The target is a PRC-barrel domain-containing protein from an uncultured Solirubrobacteraceae bacterium, with the sequence MSDFFMFNETIGKRVEEKDDLEGYEVHARDGKVGTVMDVCDRPGESFIVVDTGRWLLSKKVVLPAGVLERVDHDADRIYVDRSRDEIKGAPAFDESFYRKPEYHEELKRHYTEA

The starting design is an 85-residue, three-helix minibinder with the sequence SKEKQAELNAEALKIVKLAIAEAIELGLEDNVDAQRRIFAGYAGEILDIAEKLFPEQYRGKERLQRRIYKNIIEDLVDILRDVLQ

The two are predicted to dock like this:
């Protein structure tokens, strides 16, 4: 399968040590995007769920693990080498199908065809 | 669940309206420190509701809870600013 849904070596090692990323702040190239709400760590199917809106709007996106560039554990921050608009414009999150392969392929297309 | 999310949104919106109204009534438009102090109580109420409705998401997750708490306070500061424009 694709490296696109795998954490890089540094991040993956930290996730394996049960130091989950929930509560980390996600930063794009051009500023804050949101807060990590959930982490899925499965080989070839790893991703994080990020709340990108004001919390009243409950606007969530999925970031494939391979999009994460760097984690700063001292600041509880994750850096992504993408723009806020690209992340916020990703295929809509839906609680019932965000784990399905069809959705993950749509995410991969979104982040690789830009 | 979609039902629990809708309930959270509805209950939280009630609290947000109260927080904004109090800040305006007290004339806190130019005093962000005072805004944060007033909003801290309301943020705690909203987080309590969120934890009650989504215990699997929030219980035992101190980093997440602290982040959401701070985010709610800053969201309220931002909402007040937007309302007053």
């Amino acid at each position: 399968m694709s490296d696109f849904f795998m954490f890089n070596e540094t991040i993956g090692k930290r996730v394996e040590e049960k130091d989950d990323l929930e509560g980390y702040e996600v930063h794009a190239r051009d500023g804050k995007v949101g807060t990590v709400m959930d982490v899925c760590d499965r080989p070839g199917e790893s991703f994080i769920v990020v709340d990108t809106g004001r919390w009243l709007l409950s606007k969530k996106v999925v970031l494939p693990a391979g999009v994460l560039e760097r984690v700063d554990h001292d600041a509880d921050r994750i850096y992504v080498d993408r723009s806020r608009d690209e992340i916020k414009g990703a295929p809509a999150f839906d609680e019932s199908f965000y784990r399905k392969p069809e959705y993950h392929e749509e995410l991969k297309r979104h982040y690789t065809e830009a | 669940s979609k039902e629990k999310q809708a309930e959270l949104n509805a209950e939280a919106l009630k609290i947000v309206k109260l927080a904004i109204a109090e800040a305006i009534e007290l004339g806190l438009e130019d005093n962000v420190d005072a805004q944060r102090r007033i909003f801290a109580g309301y943020a705690g109420e909203i987080l309590d509701i969120a934890e009650k409705l989504f215990p699997e998401q929030y219980r035992g997750k101190e980093r997440l809870q602290r982040r959401i708490y701070k985010n709610i306070i800053e969201d309220l500061v931002d909402i007040l600013r937007d309302v007053l424009q």

The site on the target includes an acidic stretch from Asp19 to Glu25, nearby Asp76, a strand bearing Thr35 and Met37, and a loop containing Arg54, Trp55, Leu56 and Leu57. All structures and outcomes here reflect how a structure prediction model sees the interface, and none is a laboratory measurement. Each step edits the incumbent, the best binder so far.

Step 1 puts leucine in place of Asn9, which hydrogen-bonds to the backbone of target Leu56, and isoleucine in place of Glu51, which has no stable target contact. The sequence containing both is predicted to bind much more loosely. Leu9 packs against target Leu56, while binder Leu8 leaves target Trp55 and binder Arg63 loses part of its hold. Either edit could be responsible, and the starting design remains the incumbent.

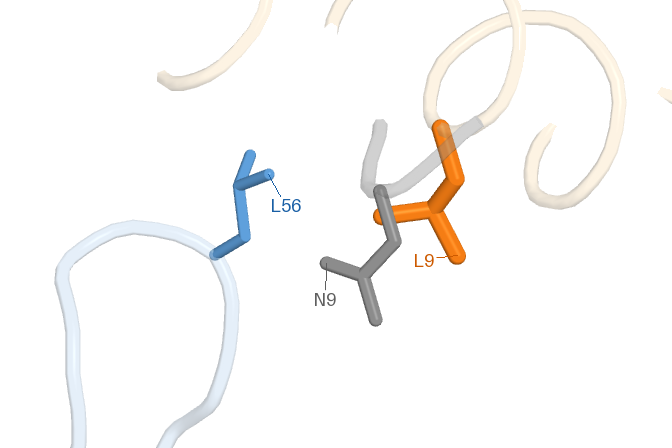
Leucine in place of Asn9 beside target Leu56, with the old binder superposed on the new pose (old side chain gray, new orange, target blue). Each close-up shows one of several predicted models, with close polar atoms joined by dashes; a bond that most other predictions lack is treated as absent in the text.

Step 2 puts valine in place of Ile68, serine in place of Asn71 and tyrosine in place of Ile79, all in helix 3. The old residues respectively pack on target Met37, hydrogen-bond to target Thr35 and graze target Arg54. For this variant, predicted binding deteriorates. Val68 shifts to target Leu56, Ser71 only brushes target Lys32, and Tyr79 meets target Trp55. The shorter side chains at 68 and 71 may no longer reach the strand.

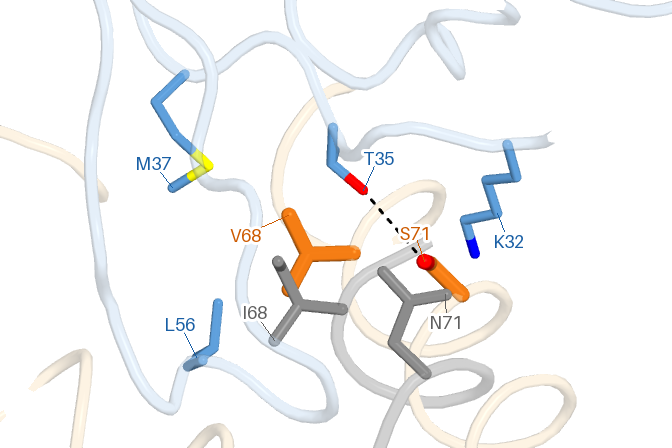
Valine in place of Ile68 and serine in place of Asn71, with target Lys32, Thr35, Met37 and Leu56.

Step 3 puts leucine in place of Arg67, which lies against target Gly23, Glu25 and Thr35, hydrogen-bonding to the Gly23 backbone and forming a salt bridge with Glu25. If this edit is made, binding is likely to be far poorer. No reliable pose emerges. Leucine cannot donate a side-chain hydrogen bond, which probably matters beside a carboxylate.

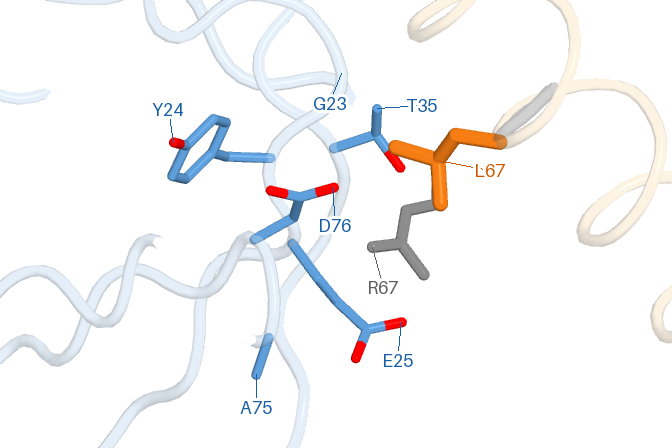
Leucine in place of Arg67, superposed on the earlier pose, near target Gly23, Glu25 and Thr35.

Step 4 puts phenylalanine in place of Leu53, which has no lasting target contact, and lysine in place of Arg63. That arginine forms salt bridges with target Asp19 and Asp76, hydrogen-bonds to the backbone of target Asp20 and Glu22, and packs on target Gly23 and Tyr24. The expected effect on affinity is strongly detrimental. Phe53 makes no contact, and Lys63 merely skims target Glu22, Tyr24 and Asp76. The lost polar network is a plausible cause, although Phe53 may contribute.

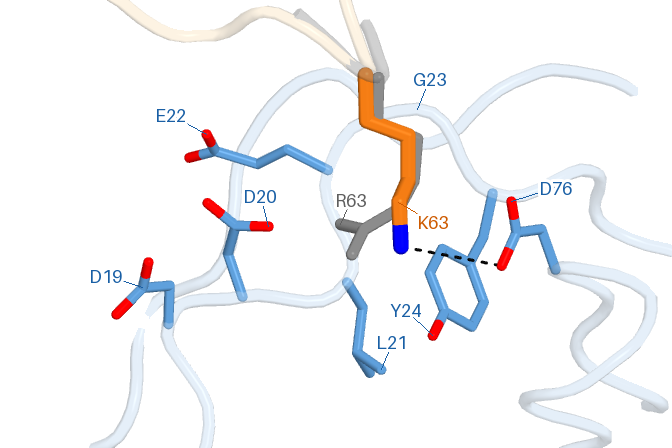
Lysine in place of Arg63, with target Asp19 through Tyr24 and Asp76.

Step 5 puts glutamine in place of Arg67, the partner of target Glu25, and glutamate in place of Asp82, which pairs with target Arg54. The model suggests that these edits leave affinity higher than before. Gln67 keeps the packing and hydrogen-bonds to target Glu25, Glu82 keeps the salt bridge, and binder Asn71 gains a hydrogen bond to target Lys32. Position 67 thus appears to need polarity more than charge, though neither edit can be credited alone. This variant becomes the incumbent.

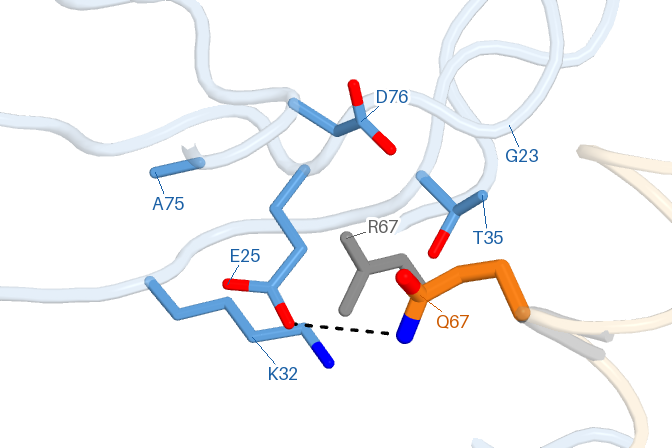
Glutamine in place of Arg67, near target Gly23, Glu25, Lys32 and Thr35.

Step 6 puts leucine in place of Asn9, now only grazing target Leu56, together with asparagine in place of Asp30 and lysine in place of Gln65, neither of which contacts the target steadily. With these edits, the modelled interaction is reinforced. Leu9 packs on target Leu56, the other two stay off the interface, and binder Asn71 loses its bond to target Lys32. Hydrophobic packing may help, as may a less negative binder facing an acidic target. Leu9 also appeared in step 1, so its companions or background evidently matter. All three edits are carried forward.

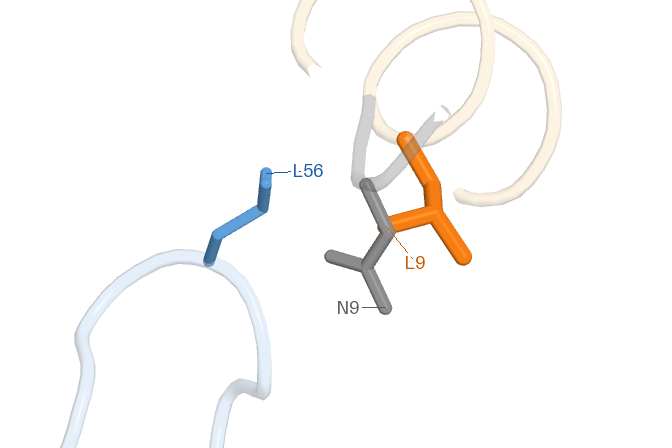
Leucine in place of Asn9, beside target Leu56.

Step 7 puts valine in place of Leu9, which packs on target Leu56, and lysine in place of Arg63, still bonded to the acidic stretch. The sequence containing this pair is predicted to bind more loosely. Val9 scarcely reaches target Leu56, Lys63 retains only packing on target Tyr24, and binder Gln67 slips off target Thr35. Both shortened side chains give up contacts, so either may be at fault.

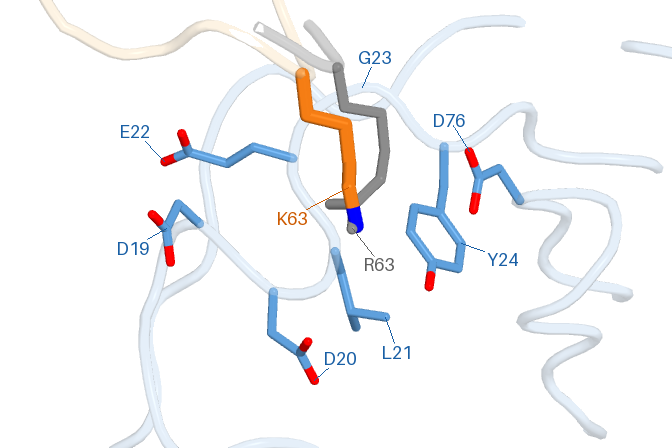
Lysine in place of Arg63, with target Asp19, Asp20, Glu22, Tyr24 and Asp76.

Step 8 puts glutamine in place of Asp75, which rests on target Arg54 and hydrogen-bonds to the backbone of target Trp55. For the glutamine variant, binding probably weakens. Gln75 has only glancing contact with target Trp55 and Leu56. A short carboxylate seems better placed to accept the backbone hydrogen bond, and its charge complements the target's arginine.

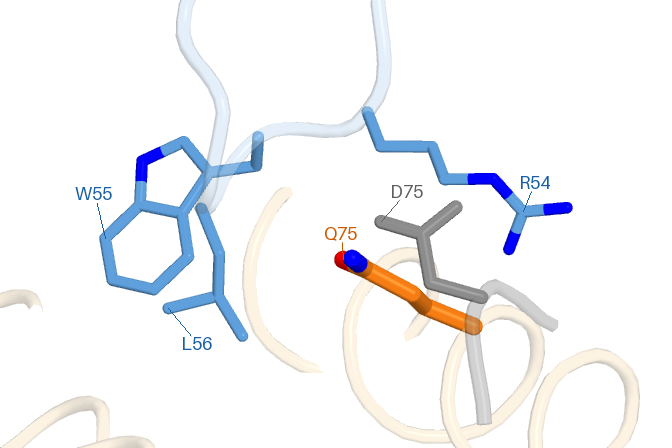
Glutamine in place of Asp75, with target Arg54, Trp55 and Leu56.

Step 9 puts valine in place of Ala50, which packs on target Trp55, and arginine in place of Gln57, which hydrogen-bonds to the backbone of target Met37. If both edits are made, binding is likely to be much poorer. Val50 loses contact, and binder Leu8 and Tyr58 also part from target Trp55. Arg57 packs on target Met37 without the hydrogen bond and sits close to target Lys60. Charge repulsion and crowding by valine are both possible causes.

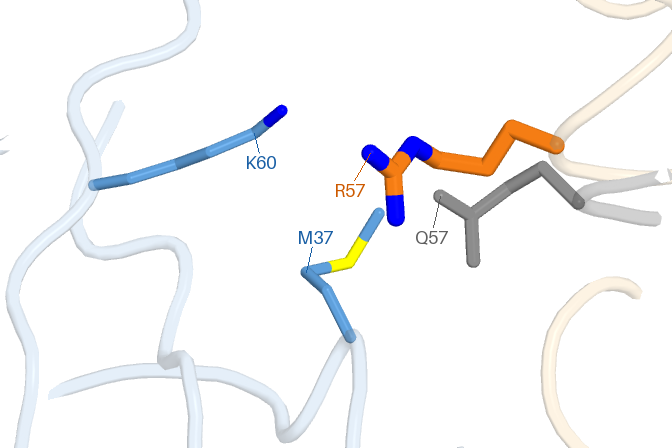
Arginine in place of Gln57, with target Met37 and Lys60.

Step 10 puts methionine in place of Gln57, methionine in place of Arg63 and arginine in place of Ile68. The old residues respectively bond to the target Met37 backbone, engage the acidic stretch, and pack on target Met37 and Trp55. The predicted effect on affinity is severely detrimental. The variant has no dependable pose, perhaps because two hydrogen-bonding side chains vanish while a charge enters a hydrophobic contact.

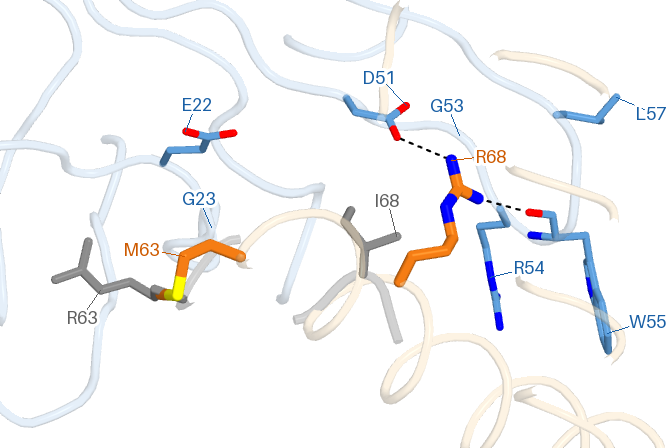
Methionine in place of Arg63 and arginine in place of Ile68, with target residues including Glu22, Gly23, Arg54 and Trp55.

Step 11 puts arginine in place of Leu8, which packs on target Trp55, and aspartate in place of Glu82, the partner of target Arg54. The model suggests that the pair leaves affinity lower than before. Asp82 preserves the salt bridge, whereas Arg8 finds no stable partner and binder Tyr58 loses its hydrogen bond to target Trp55. Suspicion falls mainly on a charged residue at position 8, beside a hydrophobic loop.

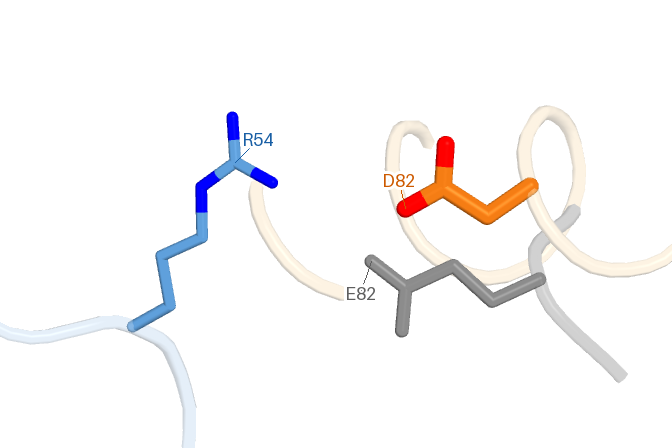
Aspartate in place of Glu82, with target Arg54.

Step 12 puts lysine in place of Arg63 alone, testing the residue that bonds to target Asp19, Asp20, Glu22 and Asp76. Owing to this edit, the computed interaction is undermined. Lys63 keeps the salt bridge to target Asp76 and packs on target Tyr24, but loses the other polar bonds and approaches target Lys18. Charge alone is apparently insufficient: arginine's flat guanidinium group can donate hydrogen bonds across a wider span than lysine's amine.

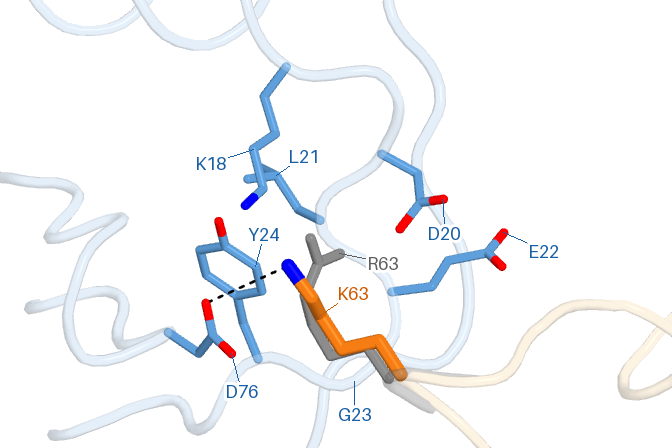
Lysine in place of Arg63, with target Lys18, Asp20, Glu22, Tyr24 and Asp76.

Step 13 puts phenylalanine in place of Ile68, which packs on target Met37 and Trp55, and alanine in place of Asp75, which bonds to the target Trp55 backbone. The sequence containing them is predicted to bind far more loosely. Phe68 moves to target Leu56, and Ala75 touches target Trp55 without a hydrogen bond. That tryptophan trades binder Leu8, Ile46 and Ala50 for Leu13 and Val16. A bulky ring, the missing bond, or both may displace the loop.

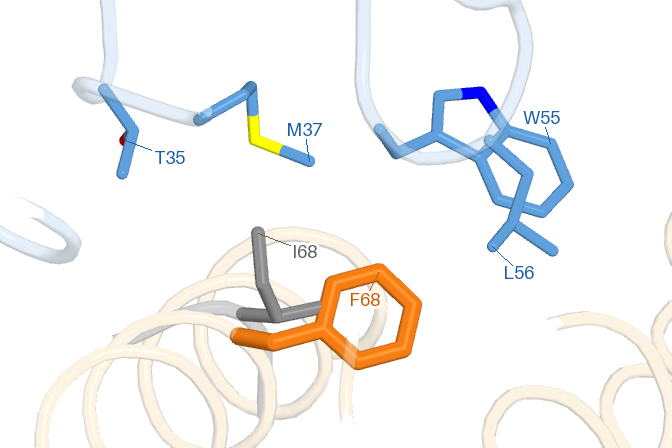
Phenylalanine in place of Ile68, with target Thr35, Met37, Trp55 and Leu56.

Step 14 puts arginine in place of Leu8 and methionine in place of Leu9, which pack on target Trp55 and Leu56 respectively. For this variant, binding probably deteriorates. Met9 maintains its packing, while Arg8 again lacks a steady contact. The parallel with step 11 points toward the arginine, without isolating it.

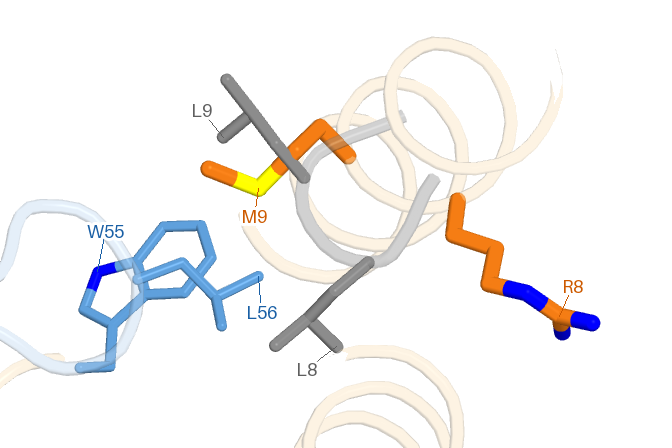
Arginine in place of Leu8 and methionine in place of Leu9, with target Trp55 and Leu56.

Step 15 puts valine in place of Ile46, which packs on target Trp55, and proline in place of Asn71, which hydrogen-bonds to target Thr35. If these edits are made, binding is likely to be far poorer. No trustworthy pose is found. Proline forfeits the hydrogen bond and probably distorts helix 3, though valine's share is unknown.

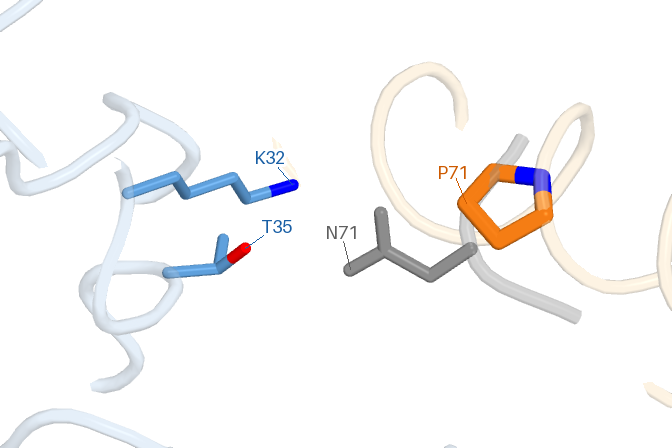
Proline in place of Asn71, with target Lys32 and Thr35.

Step 16 puts phenylalanine in place of Leu8, which packs on target Trp55. The expected effect on affinity is beneficial. Phe8 itself only brushes target Leu56, and binder Ile46 and Ala50 leave target Trp55. Meanwhile, binder Leu9 gains target Leu57, binder Gln57 packs on target Met37, and binder Asn71 regains target Lys32. The ring's own contacts do not explain the gain, which may come from a resettling of the target loop. The edit is kept.

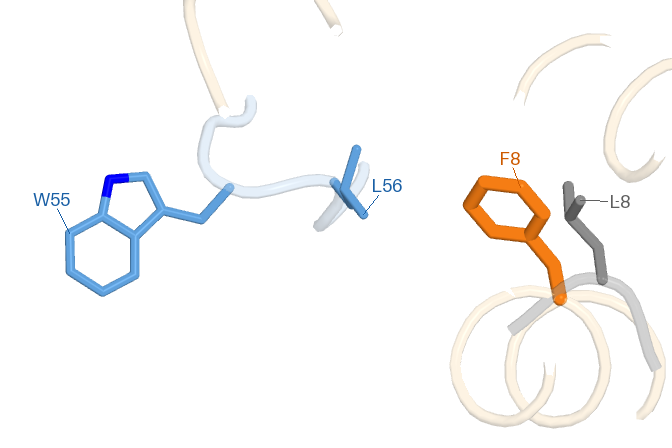
Phenylalanine in place of Leu8, with target Trp55 and Leu56.

This variant is the best overall, with a confidently modelled interface and much better predicted binding than the start. It carries Phe8, Leu9, Asn30, Lys65, Gln67 and Glu82, giving the sequence SKEKQAEFLAEALKIVKLAIAEAIELGLENNVDAQRRIFAGYAGEILDIAEKLFPEQYRGKERLKRQIYKNIIEDLVDILREVLQ

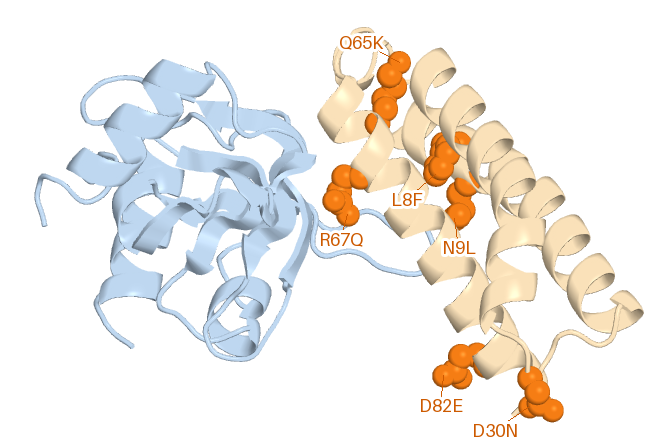
The final complex, with the target pale blue, the binder pale orange and side chains that differ from the start as orange spheres.

The predictions favor an interface carried mainly by binder helix 3 and the preceding loop. Along the target's acidic stretch, they favor arginine at 63, which in the final pose bonds to the Glu22 backbone and packs on Gly23 and Tyr24, although its earlier salt bridges are absent. Position 67 suits a polar residue such as glutamine, and binder Lys61 pairs with target Glu22. On the strand, binder Gln57 and Asn71 supply hydrogen bonds, while Tyr58, Leu64 and Ile68 cover target Met37.

At the target's Trp55–Leu57 loop, the predictions favor aspartate at 75 for backbone hydrogen bonds, surrounded by hydrophobic side chains at 9, 46, 72 and 79, with phenylalanine nearby at 8. The clearest things to avoid are lysine at 63, leucine at 67 and glutamine at 75, each tested alone. Combined edits also argue, less directly, against arginine at 8 or 57, changing the size or polarity of Ile68, and proline within helix 3.